Side-chain replacements in a minibinder for HPr

The target was the phosphocarrier protein HPr from Actinomycetota.

Target sequence: MASTTVTVGSTVGLHARPATVIAEAAAAYDDEILISLVDGDEDDEPADATSSLMIMALGAEHGDSVTVSSDDADAVAAIAALVEKNLDEE

Starting minibinder sequence: SRQFQRVLKAFDDLLDEAVRRVVEEGEEFPMERLLAINRPVLESLSKEQLRALLQDGSDGLSARIEAASEEHREALRRDKAAMVSYLEGLIAAR

Co-folded model of the target and the binder:
């Protein structure tokens, strides 16, 4: 199990467009990838990174910390990099 | 629950993304595709939760159709019909 904690880079937070970019990237990996909000509600389920709805439902805003975890260390690195990127810049 | 309420809010935000894909990219059935990506989550929801998504999605997309320029309305109506059919299928399978 690999994991890393990173800061949300998208200035709008993990809303529809950045969440969809992440979900589409996560679909390339066979292993489950989970994203959870640091200091989030302990009753909440972690988000499956292939689900844009669950990523958005985290409520993660710009500057919040999230933990990305998976058995695939390459997947963790790739998804965490996308979370850190400001996906709204183009 | 609070988490489900955030799912409802997120669903409404996906409607904005679907409209953008029609208007800016000419994509056919973007909302249906966005739902298909989320199928495992949608399959975990109760019948009541799916009905809430269906109602919010239908109302939300209708409002966006009314606000859209005439040239995009037919594509948005087709996507709404596909979204409704998709969610009704999930509800019926429960």
């Amino acid at each position: 199990m690999a994991s890393t904690t990173v800061t949300v880079g998208s200035t709008v937070g993990l809303h529809a467009r950045p969440a969809t970019v992440i979900a589409e990237a996560a679909a390339a990996y066979d292993d489950e990838i989970l994203i959870s909000l640091v200091d989030g509600d302990e009753d909440d389920e972690p988000a499956d990174a292939t689900s844009s709805l669950m990523i958005m439902a985290l409520g993660a805003e710009h500057g919040d910390s999230v933990t990305v975890s998976s058995d695939d260390a390459d997947a963790v690195a790739a998804i965490a990099a996308l979370v850190e990127k400001n996906l709204d810049e183009e | 629950s609070r988490q489900f309420q955030r799912v409802l809010k997120a669903f409404d935000d996906l409607l904005d993304e679907a409209v953008r894909r029609v208007v800016e990219e000419g994509e056919e059935f973007p909302m249906e595709r966005l739902l298909a990506i989320n199928r495992p989550v949608l399959e975990s929801l109760s019948k009541e939760q799916l009905r809430a998504l269906l109602q919010d999605g239908s109302d939300g997309l209708s409002a966006r159709i009314e606000a859209a320029s005439e040239e995009h309305r037919e594509a948005l109506r087709r996507d709404k019909a596909a979204m409704v059919s998709y969610l009704e299928g999930l509800i019926a399978a429960r």

Every structure here, and every gain, loss or tie in binding, was computed rather than measured.

The first candidate made three replacements in the binder: A to M at position 10, L to Y at position 14 and R to Y at position 33. In helix 1, A10 had rested on the target's M56, and L14 on its L53 and M56. R33, in helix 2, had no steady partner. For binding the target, the combination was predicted to be detrimental. M10 and Y14 kept the old contacts, Y14 also reached the target's A16 and S52, and Y33 hydrogen-bonded to its E24. The binder's Q3 and R6 lost contacts, however, so the added bulk may have shifted helix 1. The starting sequence remained the working design.

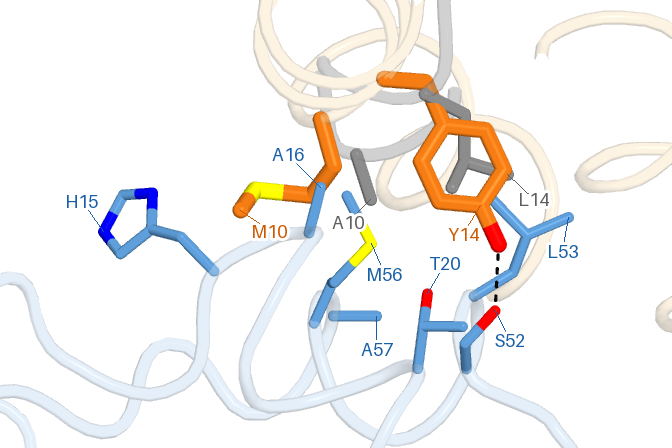
L to Y at position 14 and A to M at position 10, with old side chains in gray, new ones in orange and target residues, including S52, L53 and M56, in blue. Each close-up shows one of several predicted models, with close polar atoms joined by dashes; the text goes by what most predictions agree on, which may be fewer bonds.

Next came D to E at position 13 in helix 1, where the aspartate had only grazed the target's H15, A16 and M56. Predicted binding strength seemed level with the working design. The longer glutamate hydrogen-bonded to the target's H15, apparently to little effect, and was not kept.

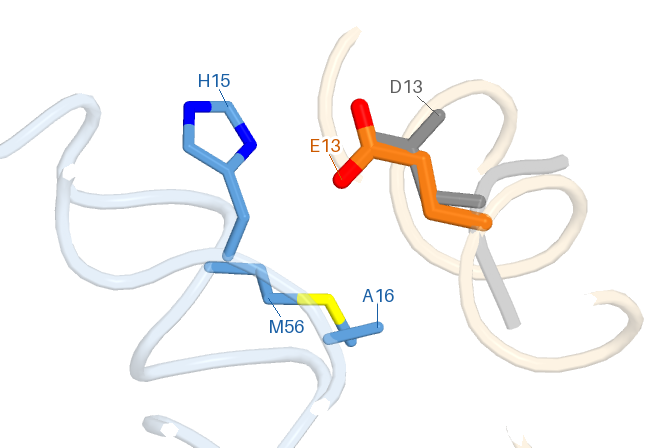
D to E at position 13, beside the target's H15, A16 and M56.

In helix 2, I to Q at position 37 replaced a side chain that had brushed the target's E24 and T50. In this binder, the replacement boosted predicted binding. Q37 hydrogen-bonded to the target's S52, suggesting that an amide suited this polar spot better than a hydrocarbon. The binder's E17 and L34 also settled against the target's R17 and T20, respectively, while its Q3 and R6 lost contacts. This became the working design.

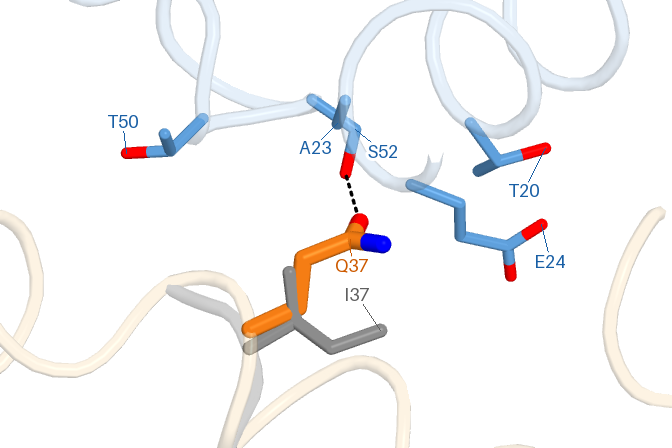
I to Q at position 37, near the target's E24, T50 and S52.

The following candidate carried R to Y at position 6 in helix 1. The arginine had formed a salt bridge with the target's D44 and leaned on its A57. Compared with the working design, this binder showed a computed loss of affinity. Tyrosine still touched A57 but had no positive charge to offer D44, the likely reason for the drop. R6 stayed.

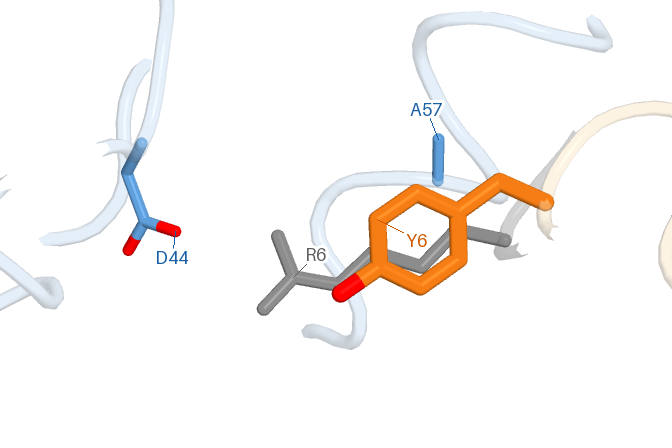
R to Y at position 6, with the target's D44 and A57.

Another candidate combined R to A at position 2, R to G at position 20 and Q to S at position 37. In helix 1, R2 had paired with the target's D41, and R20 had lain against its like-charged R17. Q37 had bonded to the target's S52. The modelled effect on binding was unfavorable, and the set was dropped. Positions 2 and 20 lost steady contact, and S37 only skimmed the target's T50 and S51. The lost polar links, or glycine's tendency to loosen a helix, may have outweighed any relief from charge repulsion.

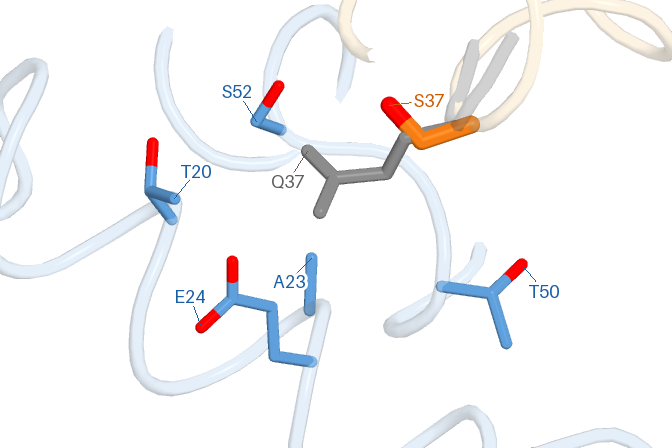
Q to S at position 37, near the target's T50 and S52.

L to I at position 45 altered a binder loop residue with no lasting target contact. This variant was expected to bind about as strongly as the working design. Isoleucine made no steady contact either, which probably explained the tie, although the binder's Q3 and R6 regained their earlier contacts. L45 was retained.

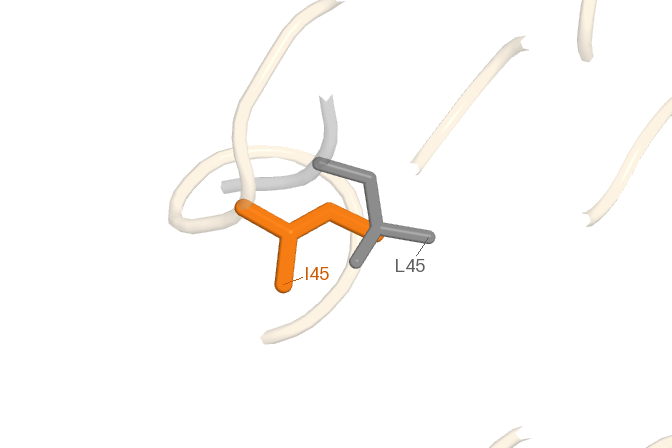
L to I at position 45, with no target residue close enough to be drawn.

V to A at position 41 trimmed a helix 2 side chain that had sat against the target's M54. The replacement did not appreciably alter predicted binding. Alanine still reached M54, so valine's extra methyl groups seemed dispensable, and helix 1 traded some contacts for others. The working design kept V41.

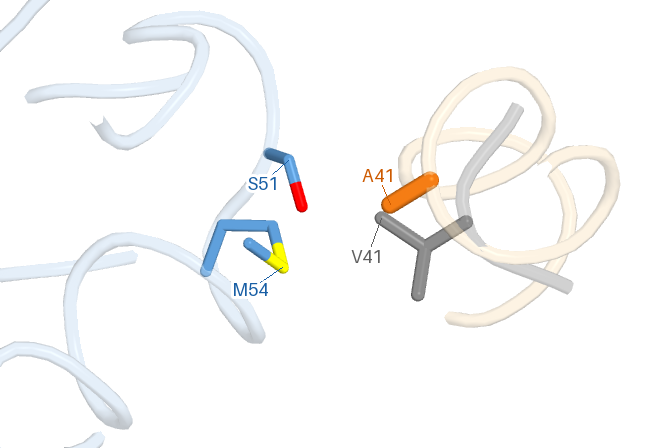
V to A at position 41, beside the target's S51 and M54.

Three helix 1 replacements then came together: R to M at position 2, R to Y at position 6 and E to A at position 17. The arginines had formed salt bridges with the target's D41 and D44, and E17 had touched its R17. Relative to the working design, this candidate lost predicted affinity and was set aside. Y6 lay against the target's M56 and A57 and bonded to the M56 backbone, but M2 and A17 found no steady partners. Losing both bridges to the acidic loop was a plausible cause, though the three effects could not be separated.

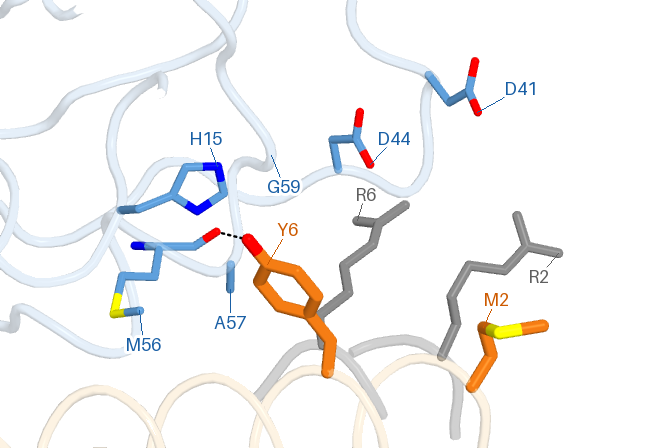
R to Y at position 6 and R to M at position 2, with the target's D41, D44, M56 and A57.

R to M at position 2 was also tried with E to I at position 17 and L to F at position 34. The old residues had contacted the target's D41, R17 and T20, respectively. As far as computed binding went, the trio was detrimental and was not adopted. I17 touched the target's A16 and R17, F34 stayed on its T20, and the binder's R33 gained a salt bridge to the target's E24. These contacts may not have made up for losing the D41 bridge and the negative charge beside the target's R17.

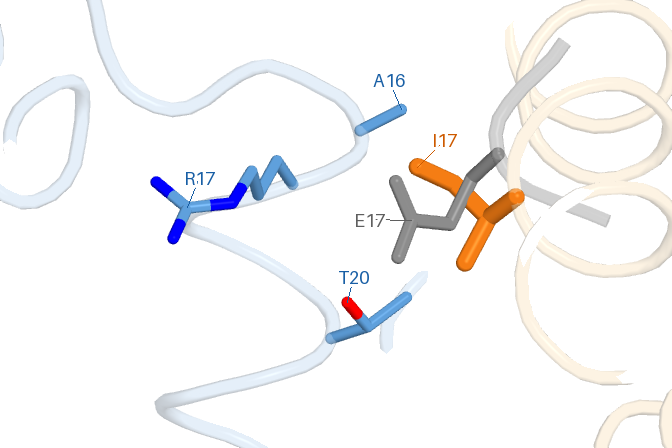
E to I at position 17, facing the target's A16, R17 and T20.

The next candidate joined Q to R at position 3, D to E at position 13 and F to D at position 29. Neither Q3 in helix 1 nor F29 in a loop had a steady partner, and D13 had lightly touched the target's H15, A16 and M56. Modelled binding strength seemed higher than for the working design, and all three were carried forward. E13 lay against the target's H15 and hydrogen-bonded to it, R3 grazed its E45 and M54, and D29 made no steady contact. Since E13 alone had been neutral in an earlier background, the gain could not be assigned to it. Extra positive charge near the target's acidic loop may have contributed.

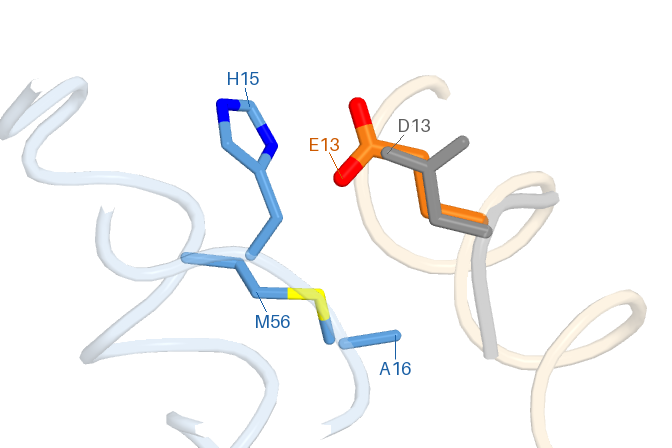
D to E at position 13, with the target's H15, A16 and M56.

L to W at position 42 enlarged a helix 2 residue that had only just reached the target's L53. In this binder, the replacement left predicted binding about the same. Tryptophan made fuller contact with L53, but extra packing at the margin seemed to add little, and L42 stayed.

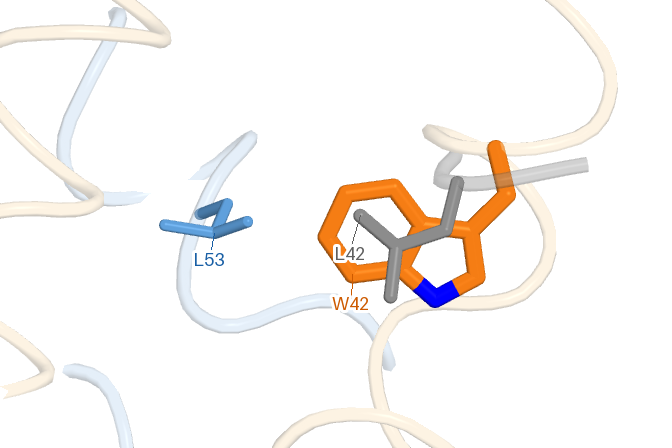
L to W at position 42, next to the target's L53.

F to K at position 11 exchanged a helix 1 ring that had pressed on the target's L53. Against the working design, the candidate showed a large loss of computed affinity. Lysine hardly met L53, and new contacts from the binder's E13 did not compensate. The replacement probably removed important hydrophobic packing while putting a charge in a nonpolar spot. F11 was retained.

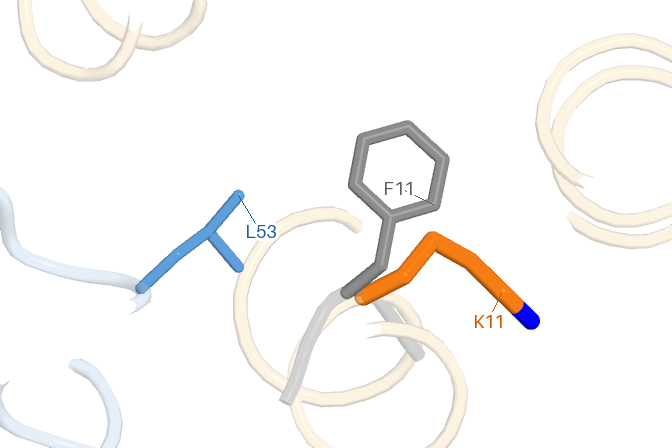
F to K at position 11, next to the target's L53.

Then came R to A at position 21, Q to H at position 37 and G to V at position 60. R21 in helix 1 had hydrogen-bonded to the target's T20, Q37 had engaged its A23 and S52, and G60 in helix 3 had no steady contact. For binding, the set was predicted to be strongly detrimental, and it was discarded. Both hydrogen bonds disappeared, and H37 lay against the target's E24 instead. Those losses could explain the drop, though V60 might also have disturbed the binder's fold.

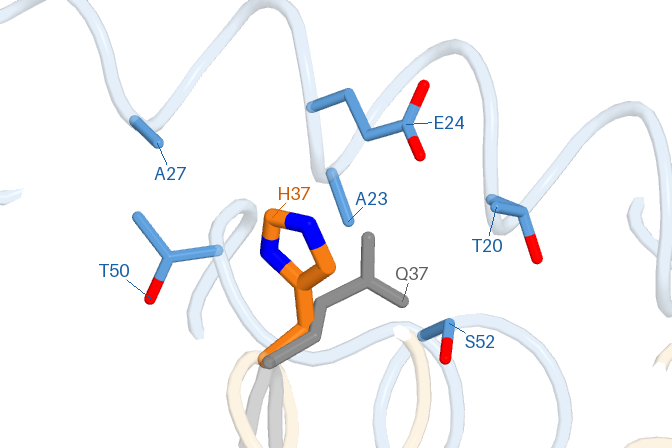
Q to H at position 37, near the target's A23, E24 and S52.

Another set comprised R to Q at position 3, R to K at position 6 and N to S at position 38. R3 had brushed the target's E45 and M54, and R6 had paired with its D44. N38, in helix 2, had hydrogen-bonded to the target's S51 and S52 and to the backbone of its S52 and L53. Predicted binding strength fell far below that of the working design, which was kept. K6 preserved the salt bridge and Q3 made only glancing contacts, while S38 kept just the L53 backbone bond from asparagine's network. That thinner network was the likeliest cause, though this candidate did not isolate it.

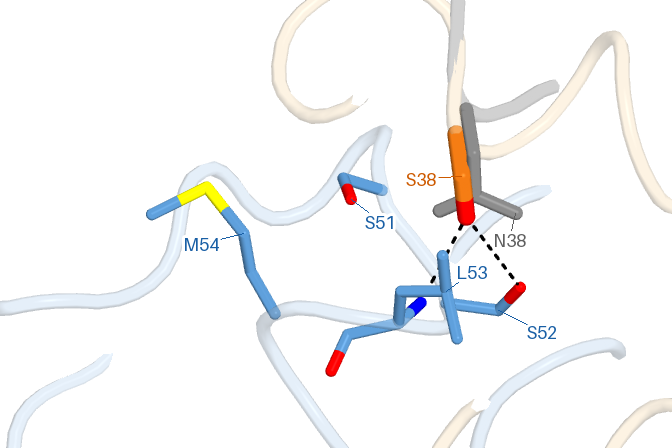
N to S at position 38, beside the target's S51, S52 and L53.

P to R at position 40 changed a helix 2 residue that had no steady contact with the target. The replacement strengthened modelled binding and entered the working design. R40 formed a salt bridge with D48 in a target loop, and existing contacts were preserved. The new charge pair probably helped, and removing a proline may also have steadied the helix.

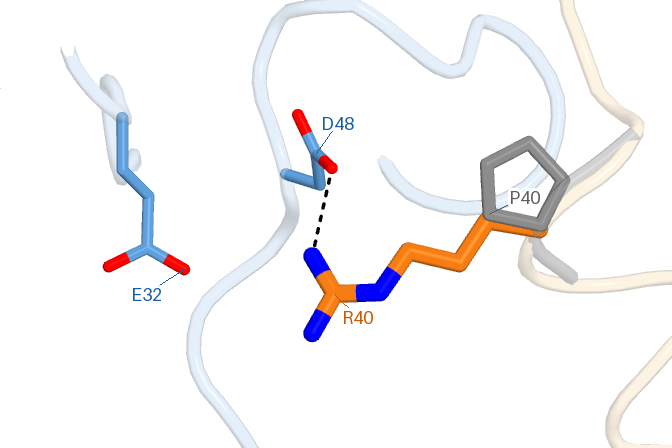
P to R at position 40, with the target's E32 and D48.

The next candidate carried R to V at position 6, A to M at position 10 and V to W at position 41. R6 had bridged to the target's D44, A10 had touched its L53 and M56, and V41 its L53 and M54. Compared with the working design, it showed lower predicted affinity and was not kept. All three new residues made nonpolar contacts, with V6 on the target's A57, M10 on its M56 and A57, and W41 on its L53 and M54. The D44 bridge was gone, however, and larger hydrophobic groups nearby apparently could not make up for it.

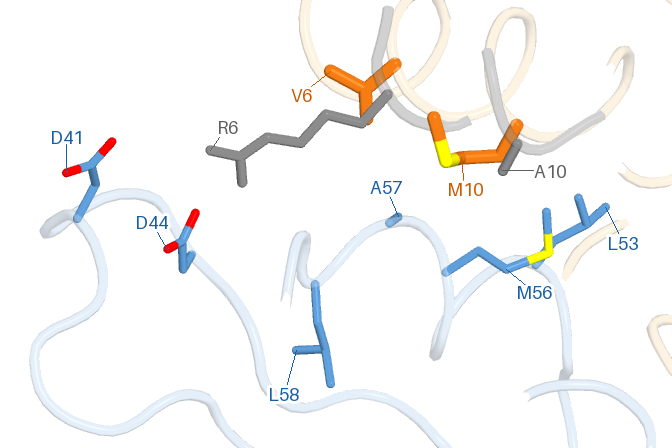
A to M at position 10 and R to V at position 6, near the target's D44, L53, M56 and A57.

N to I at position 38 was tried alone, replacing the amide that had bonded to the target's S51, S52 and L53. Its predicted effect on binding was severely detrimental. The binder could not be placed on the target with confidence, so no new contacts could be described. Isoleucine is close to asparagine in size but its side chain cannot hydrogen-bond, which suggested that the polar network mattered. N38 stayed.

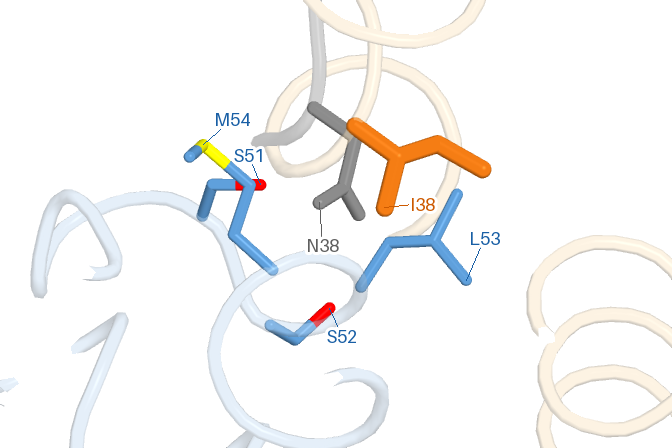
N to I at position 38, with the target's S51, S52, L53 and M54.

N to H at position 38 put a polar ring in place of the same amide. Computed binding strength seemed far lower than for the working design, and again no reliable bound arrangement emerged. Histidine can donate and accept hydrogen bonds, so the site probably depended on asparagine's particular reach and shape as well as its polarity. N38 was kept.

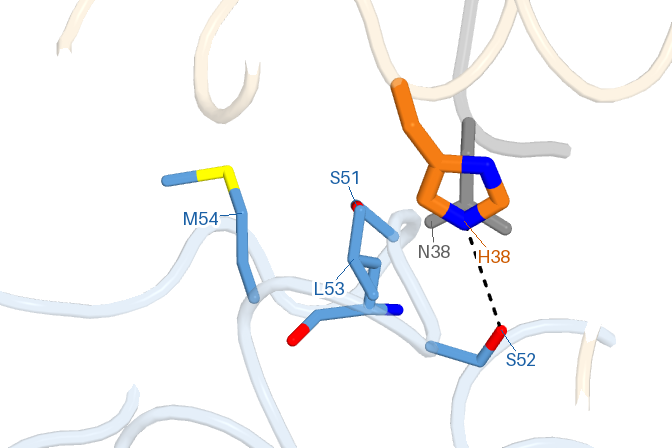
N to H at position 38, with the target's S51, S52, L53 and M54.

The best design overall carried Q to R at position 3, D to E at position 13, F to D at position 29, I to Q at position 37 and P to R at position 40. It was predicted to bind far better than the starting design, with a confidently modelled interface.

Final minibinder sequence: SRRFQRVLKAFDELLDEAVRRVVEEGEEDPMERLLAQNRRVLESLSKEQLRALLQDGSDGLSARIEAASEEHREALRRDKAAMVSYLEGLIAAR

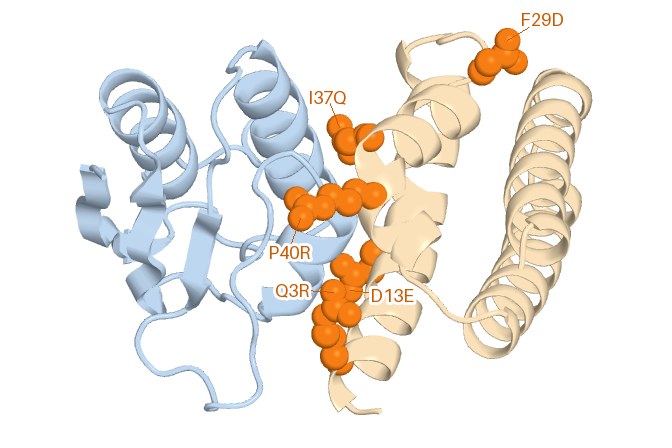
The whole final complex, with the target in pale blue, the binder in pale orange and side chains that differ from the start as orange spheres.

Against this target, the predictions favored a precise polar anchor beside a hydrophobic patch. The anchor was asparagine at binder position 38, bonded to the target's S51 to L53 and supported by glutamine at position 37 reaching S52. The binder's F11, together with its A10, L14 and V41, covered the target's L53, M54 and M56. Around that core, the favored design set arginines at positions 2, 3, 6 and 40 opposite the target's D41, E45, D44 and D48, respectively. It also placed E13 against the target's H15, and R21 against its T20 and E24.

The predictions argued against replacing the binder's N38, putting lysine in place of F11 or removing the positive charge at position 6. Combinations that removed R2 or Q37 also fared poorly. Larger hydrophobic side chains brought no predicted gain in the candidates that carried them, whereas a well-placed hydrogen bond or salt bridge accompanied each improvement.